Client: What surface does this minibinder cover on its target, a putative glyoxalase bleomycin resistance protein dioxygenase from Sordariomycetes?

The target sequence is: MATDASIEKVLSPAALAHVVLQTSQYEPMVAFHKAFLGAHATFENASLSFLTYDEEHHRVAILQVPSTKTKDPVSASMAHMAFSFNSLKDLLQAYLQREARGIAPIWTFNHGPTTSMYYQDPDGNKTETQVDNFETVD

The starting binder sequence is: LEREVLETLERVEEAIEERGYDVDPNIREYLNQIRDAAGFLKEAKKEKDKLLFIDVIMYLLENLEEAVEEFEASQ

Predicted complex (target, then binder):
Amino acid sequence: MATDASIEKVLSPAALAHVVLQTSQYEPMVAFHKAFLGAHATFENASLSFLTYDEEHHRVAILQVPSTKTKDPVSASMAHMAFSFNSLKDLLQAYLQREARGIAPIWTFNHGPTTSMYYQDPDGNKTETQVDNFETVD
Amino acid sequence: LEREVLETLERVEEAIEERGYDVDPNIREYLNQIRDAAGFLKEAKKEKDKLLFIDVIMYLLENLEEAVEEFEASQ
């Protein structure tokens, strides 16, 4: 068995736990991300909402900071967040459910083995949904 | 356009099954995705949704063609 001294790289984390979005548009941002992800709040008050769609306590948090300025497209930032669906079927169903709620993609992209749909939240952050095209191993 | 796409899918699917190529898991997965997308196309009411689903189907057909070529080269 290899000792810790034989490891060439820093140990990797097990998962990305969550992302926090700071905003001055709290209510529209919470409403968008709930609808966009089919999420619910595990904790919510007037300035903070912890949103999840799975077994984790939260995946996206919305934090009201009233002094937050509008997004500057020429400053360095995270370009987008991406969320995977288990199948093309689920991705297309979610597209229709979002359309029914007035949430439409700003761009759709078919590339190699994947389909991606890009959306934009009220603050102008880009969010992506896509199919994870891992090879079937069943 | 919709009818022509669906008719093409039927012919492609039949040809793959007649040759037994659906034993390959990649080919089978693309066929399953195409069937799902075709179901969405058939039920769609808005033209923009139909066009999106057609784009997805045509992209899947391109990937299926590549998967078939790779499978044939491996025989």

Consultant: It covers a helical face of the target running from L88 to E99, the strands and loop around N110, and a loop around F134. The binder, 75 residues long, meets them with its second and third helices. All structures and binding outcomes discussed here are computed predictions, not measurements.

Client: Take D36Q with V56D. The binder's D36, on helix 2, rests against the target's K89, and its V56, on helix 3, against L88.

Consultant: The predicted effect is strongly negative, so the starting design remains the current lead. No reliable binding arrangement emerges. Burying a charge beside a leucine is probably costly, though the two mutations cannot be judged separately.

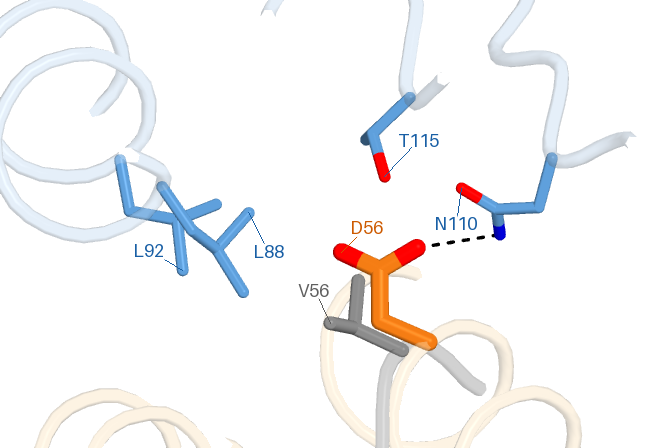
V56D is shown near target L88, L92, N110 and T115, with the old side chain gray, the new one orange and target residues blue. Each close-up shows one of several predicted models, with close polar atoms joined by dashes; the text follows the consensus of the predictions, so the two can differ.

Client: What about E29Y, F53V and N63H? On helix 2, E29 has no steady partner. On helix 3, F53 lies against the target's L92, Y95 and L96, while N63 grazes G112.

Consultant: This variant has a large negative predicted effect, and its placement becomes uncertain. Shrinking F53 plausibly leaves a hydrophobic patch uncovered, but the other mutations may contribute.

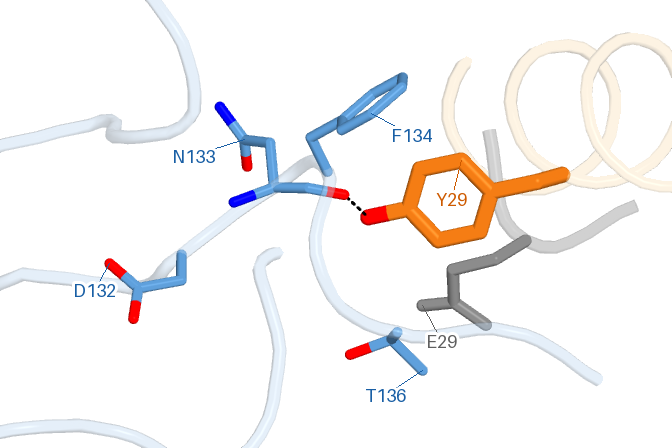
E29Y is shown with target D132, N133, F134 and T136.

Client: And E29S with F40T? Unlike E29, F40 on helix 2 is well engaged, with the target's K89, L92, Q93 and L96.

Consultant: The predicted effect is strongly negative, with no dependable docking. Threonine is probably too small to replace the ring, although E29S is not tested alone.

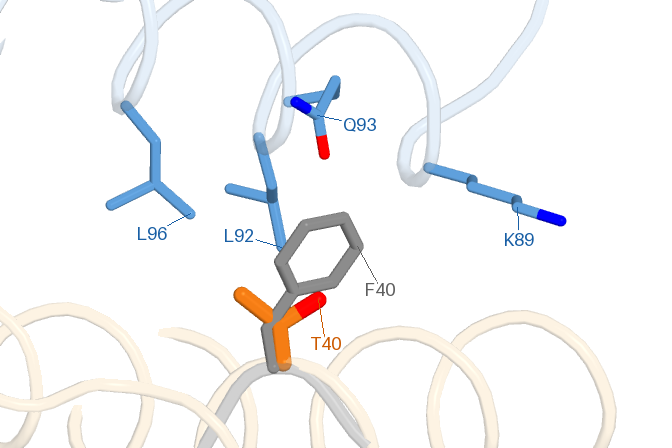
F40T is laid onto the earlier pose, beside target K89, L92, Q93 and L96.

Client: How does V56H fare, replacing the valine that meets the target's L88?

Consultant: Its predicted effect is negative. The binder has no clear placement, perhaps because a polar ring fits poorly where a compact hydrocarbon sat.

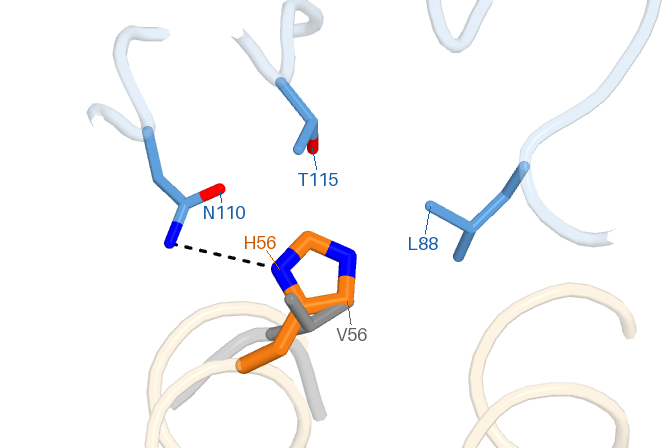
V56H appears with target L88, N110 and T115.

Client: What does F40E do, exchanging the ring that covers the target's K89, L92, Q93 and L96?

Consultant: The effect is predicted to be negative, leaving no trustworthy pose. Glutamate could in principle pair with K89, but it probably makes a poor cover for the leucines.

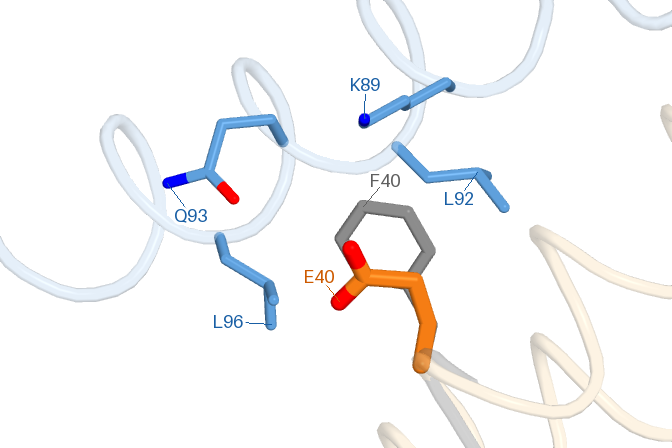
F40E is laid onto the earlier pose, near target K89, L92, Q93 and L96.

Client: K48, on the binder's helix 3, forms a salt bridge with the target's E99. What about K48R?

Consultant: The predicted effect is positive, and this variant becomes the current lead. Arginine keeps the salt bridge and also lies against E99. Its longer reach and broad charged group likely give a closer fit.

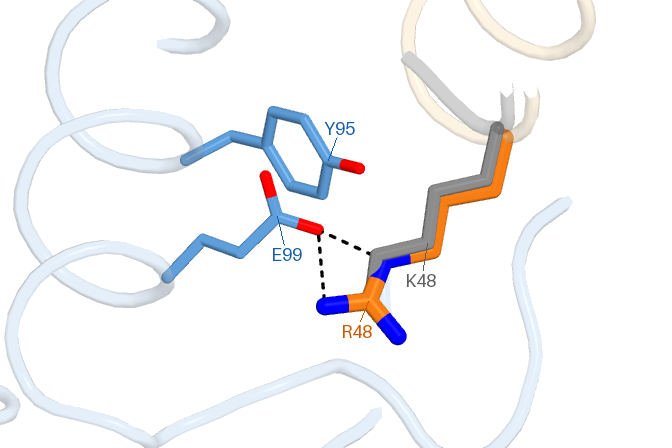
K48R is drawn with target Y95 and E99.

Client: Q33, on helix 2, lightly brushes the target's L88, N133 and F134. How does Q33N do?

Consultant: Here the predicted effect is negative. The binder adopts a different pose, with N33 touching and hydrogen bonding to the target's N45 and S47. Such a move after a small mutation suggests that the original arrangement is only weakly preferred.

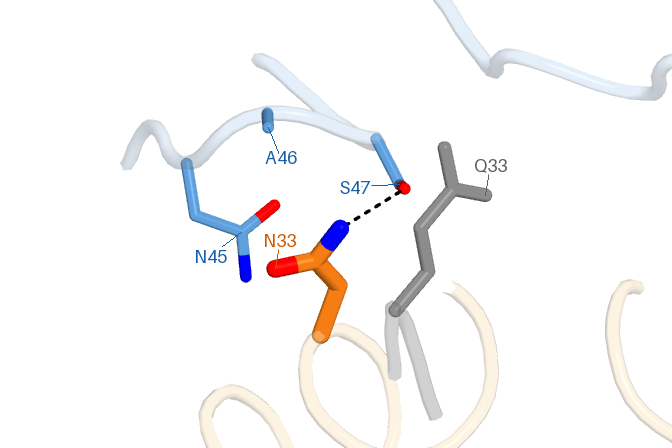
Q33N is shown near target N45, A46 and S47, with the old binder laid onto the new pose.

Client: And N26L? That helix 2 asparagine sits against the target's V137.

Consultant: A positive predicted effect makes this the current lead, with K48R retained. L26 now meets the target's F134, and leucine likely suits that aromatic ring better than an amide does. Elsewhere, binder Q33 settles against target L88, while binder L52 leaves target M117.

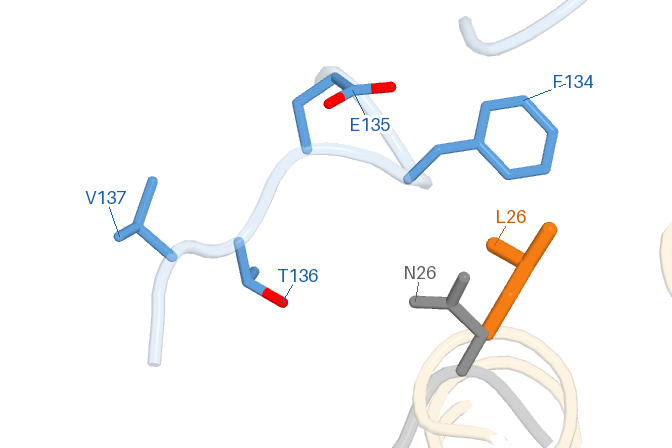
N26L appears with target F134, E135, T136 and V137.

Client: What happens with V56P, at the valine facing the target's L88?

Consultant: The predicted effect is negative. Proline still touches L88, but other contacts rearrange: binder K46 gains a salt bridge to target E99, while binder Y59 loses target N110 and a hydrogen bond to the H111 backbone. Proline probably distorts helix 3.

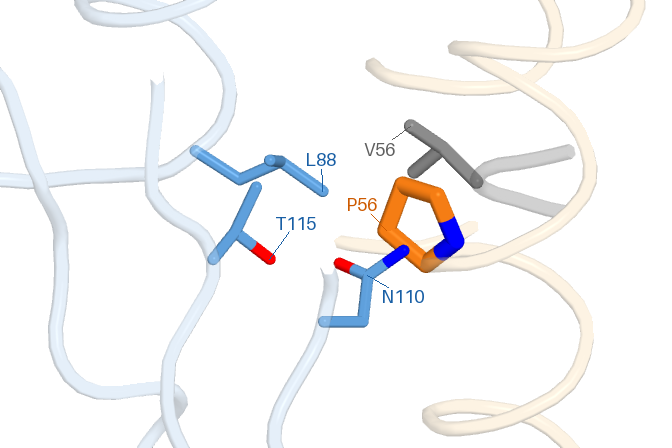
V56P is shown with target L88, N110 and T115.

Client: In the current lead, E29 just reaches the target's N133. What about E29G?

Consultant: The predicted effect is neutral, so it is not kept. Glycine skims the target's T136, and binder Y59 loses its bond to target H111. The glutamate seems to contribute little here.

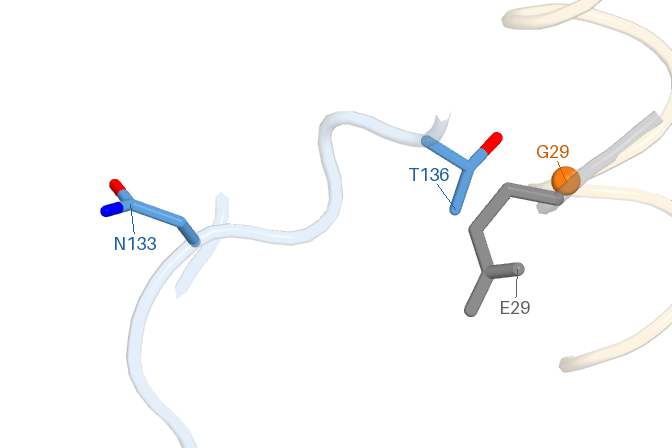
E29G is drawn with target N133 and T136.

Client: Y59, on helix 3, rests on the target's N110 and H111 and hydrogen bonds to the backbone of H111 and G112. How does Y59T compare?

Consultant: The prediction is essentially unchanged, and tyrosine stays. Threonine keeps the N110 contact, binder D55 gains a hydrogen bond to N110, and binder L60 meets target L88. Those gains may offset the missing ring.

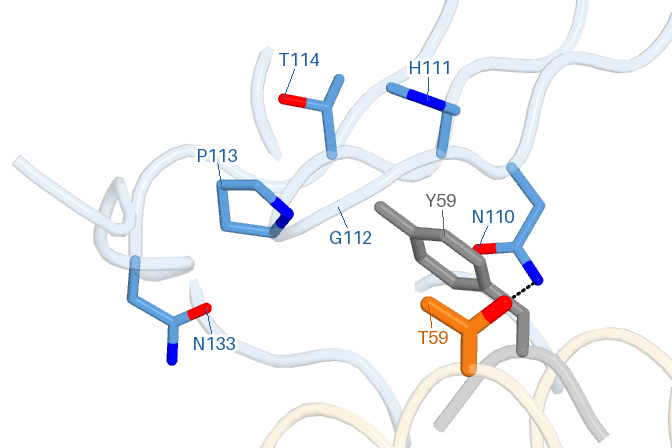
Y59T appears with target N110, H111, G112, P113, T114 and N133.

Client: And F40W, at the phenylalanine lying among the target's K89, L92, Q93 and L96?

Consultant: It has a strongly negative predicted effect, and the binder cannot be placed reliably. Tryptophan is also aromatic, so the trouble is probably its size or shape.

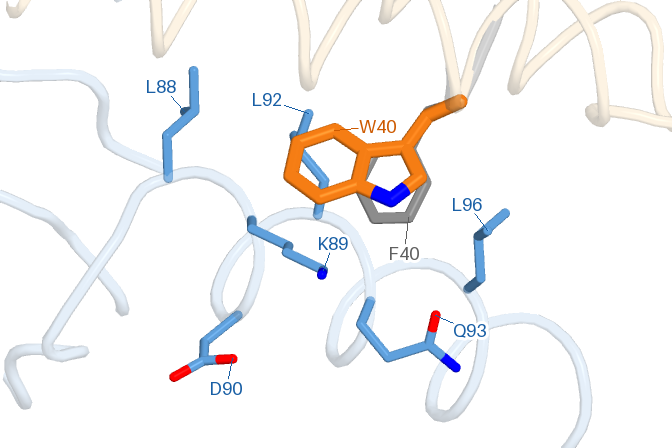
F40W is laid onto the earlier pose, among target residues including K89, L92, Q93 and L96.

Client: K46, in a binder loop, makes only glancing contact with the target's E99. What does K46A do?

Consultant: The predicted effect is large and negative. Alanine has no steady partner and the pose shifts, separating binder Y30 from target F134 and breaking the bond from binder Y59 to target H111. The lysine's faint contact does not explain so large a change.

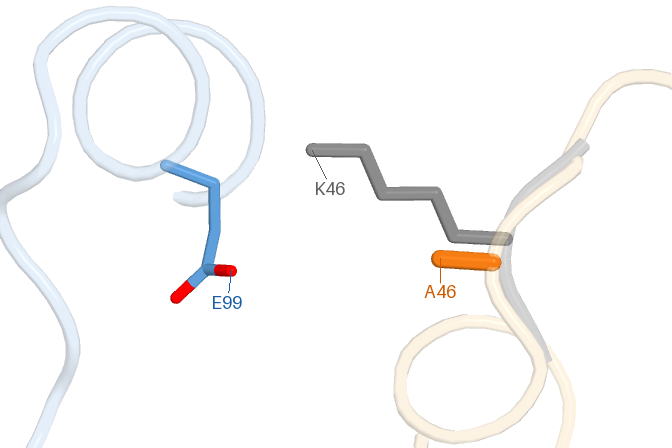
K46A is shown with target E99.

Client: What about D55S, where the helix 3 aspartate grazes the target's N110?

Consultant: This comes out neutral in the predictions, and the current lead stands. Serine grazes N110 too, suggesting little dependence on the charge. Binder Y59 again loses its bond to target H111, apparently at little cost.

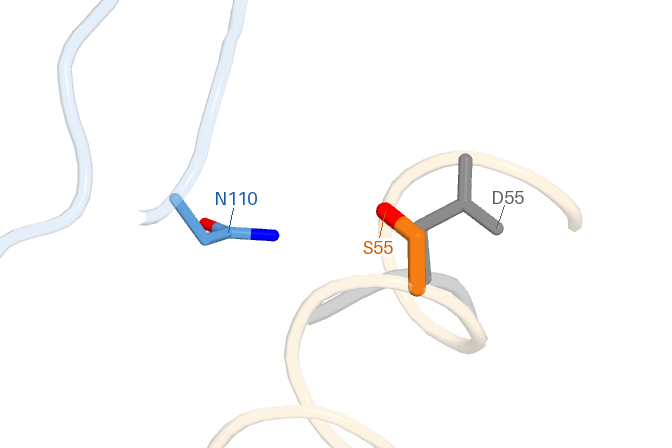
D55S is drawn with target N110.

Client: How about F40L, on that same target patch of K89, L92, Q93 and L96?

Consultant: The predicted effect is strongly negative, with no convincing bound arrangement. Hydrophobic character alone seems insufficient. Taken with threonine, glutamate and tryptophan, this suggests that the patch fits phenylalanine's particular size and flat shape.

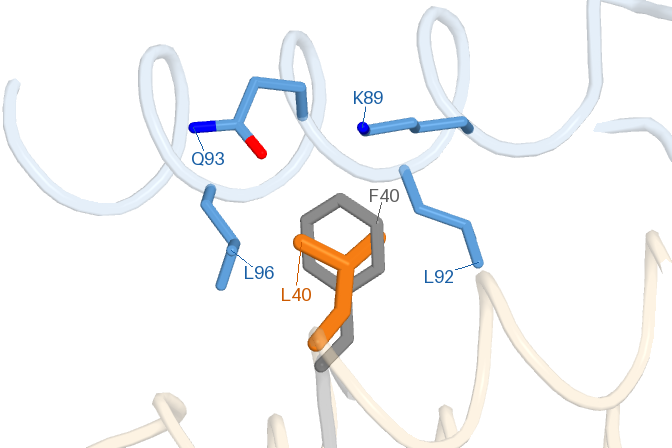
F40L is laid onto the earlier pose, against target K89, L92, Q93 and L96.

Client: L52, on helix 3, contacts the target's Y95 and T108. What comes of L52Y?

Consultant: The mutation's predicted effect is negative. Tyrosine keeps both partners and adds the target's L92 and M117, so the contacts do not explain it. Crowding or a buried hydroxyl might be responsible.

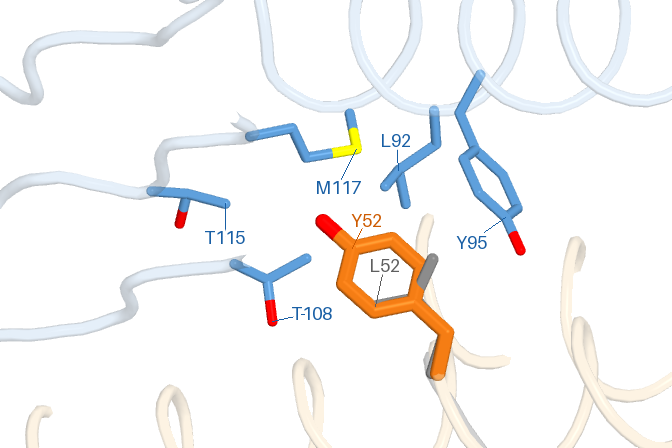
L52Y appears with target L92, Y95, T108, T115 and M117.

Client: What does Q33N do in the current lead, where Q33 lies against the target's L88 and N133?

Consultant: This time the predicted effect is positive, and the mutation is carried forward. N33 keeps L88, while binder L52 trades target T108 for M117. Only N26L distinguishes this variant from the earlier Q33N one, so L26 may steady the pose enough for the shorter side chain to help.

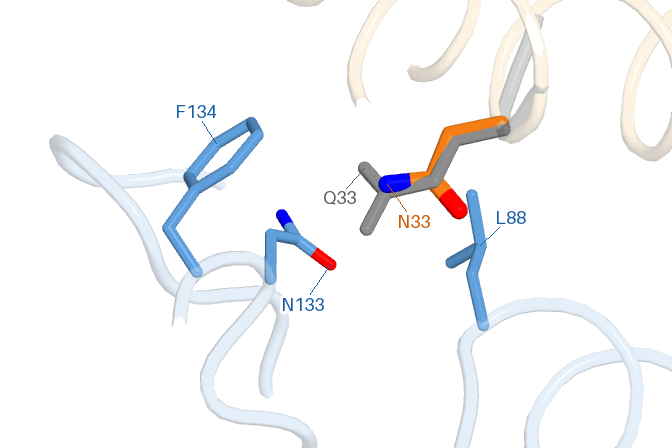
Q33N is shown with target L88, N133 and F134.

Client: And K46L with V56I? The loop lysine brushes the target's E99, and the valine meets L88.

Consultant: Together they have a positive predicted effect, and both enter the current lead. L46 still brushes E99, I56 reaches the target's T115, and binder R48 lies more closely against E99. Isoleucine may fill its hydrophobic space better, but neither mutation can take the credit alone. A charge at binder position 46 appears dispensable.

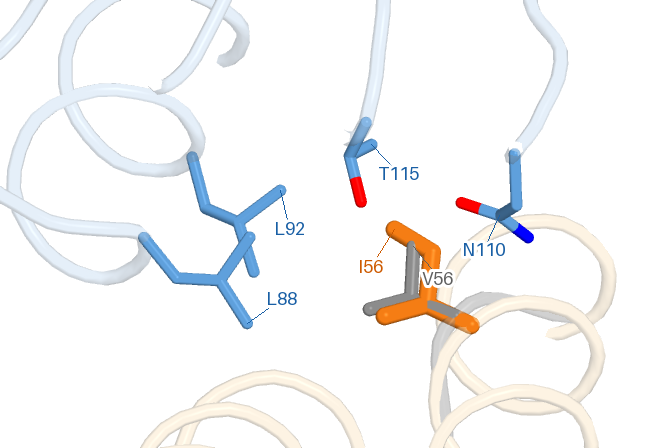
V56I is drawn with target L88, L92, N110 and T115.

Client: What about L9V, Y30I and N63R? L9, on helix 1, has no steady target contact. Y30, on helix 2, rests on the target's F134, and N63 skims G112.

Consultant: The predicted effect is positive, and all three are kept. V9 still has no partner, while I30 and R63 both contact F134. Binder N33 and Y59 gain hydrogen bonds to the target backbone at N133 and T114 respectively, and binder L60 meets N133. Enclosing F134 more fully may be the benefit, though the individual contributions are unknown.

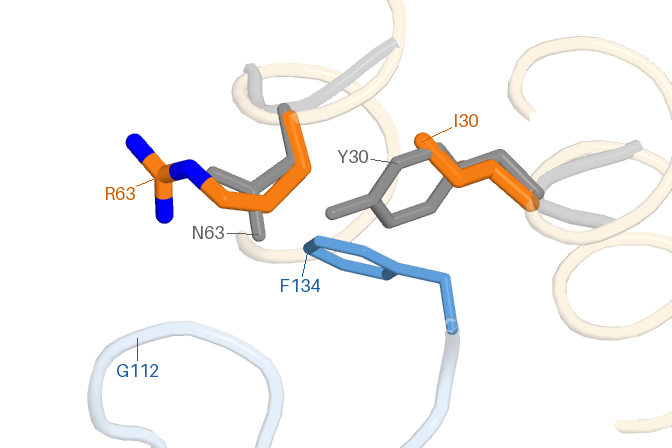
Y30I and N63R appear with target G112 and F134.

Client: Which design is best overall?

Consultant: That last variant, carrying L9V, N26L, Y30I, Q33N, K46L, K48R, V56I and N63R. Relative to the start, the predicted effect is strongly positive, and the interface is modelled with confidence.

Its sequence is: LEREVLETVERVEEAIEERGYDVDPLIREILNNIRDAAGFLKEAKLERDKLLFIDIIMYLLERLEEAVEEFEASQ

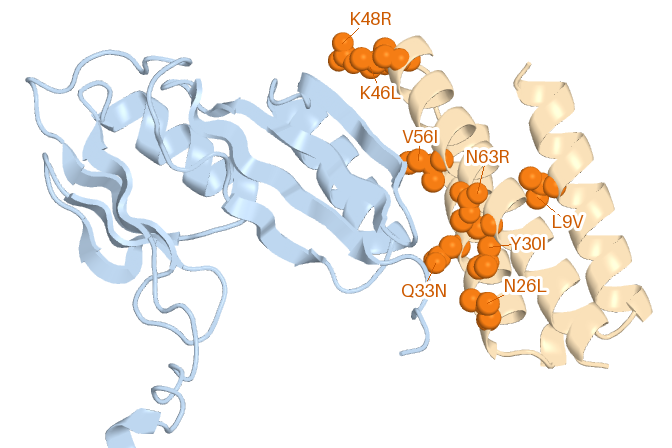
The final complex shows the target in pale blue and the binder in pale orange, with side chains that differ from the start as orange spheres.

Client: So what does this target want from a binder?

Consultant: The predictions favor closely fitted hydrophobic side chains over the target's helix. Phenylalanine at binder position 40 has the clearest support. Binder F53 covers target L92, Y95 and L96, although it is only replaced alongside other mutations. Leucine is preferred to tyrosine at binder position 52, and isoleucine or valine suits position 56, beside target L88.

Around that core, they favor arginine at binder position 48 to pair with target E99, and binder L26, I30 and R63 gathered around target F134. Asparagine at binder position 33 helps once L26 is present. Binder positions 29, 55 and 59 each tolerate the smaller residue tried alone there.

They argue against replacing the binder's F40, putting a polar residue or proline at position 56, or trimming position 46 to alanine. Extra contacts alone do not ensure better predicted binding, so the fit of each side chain appears to matter more than its bulk.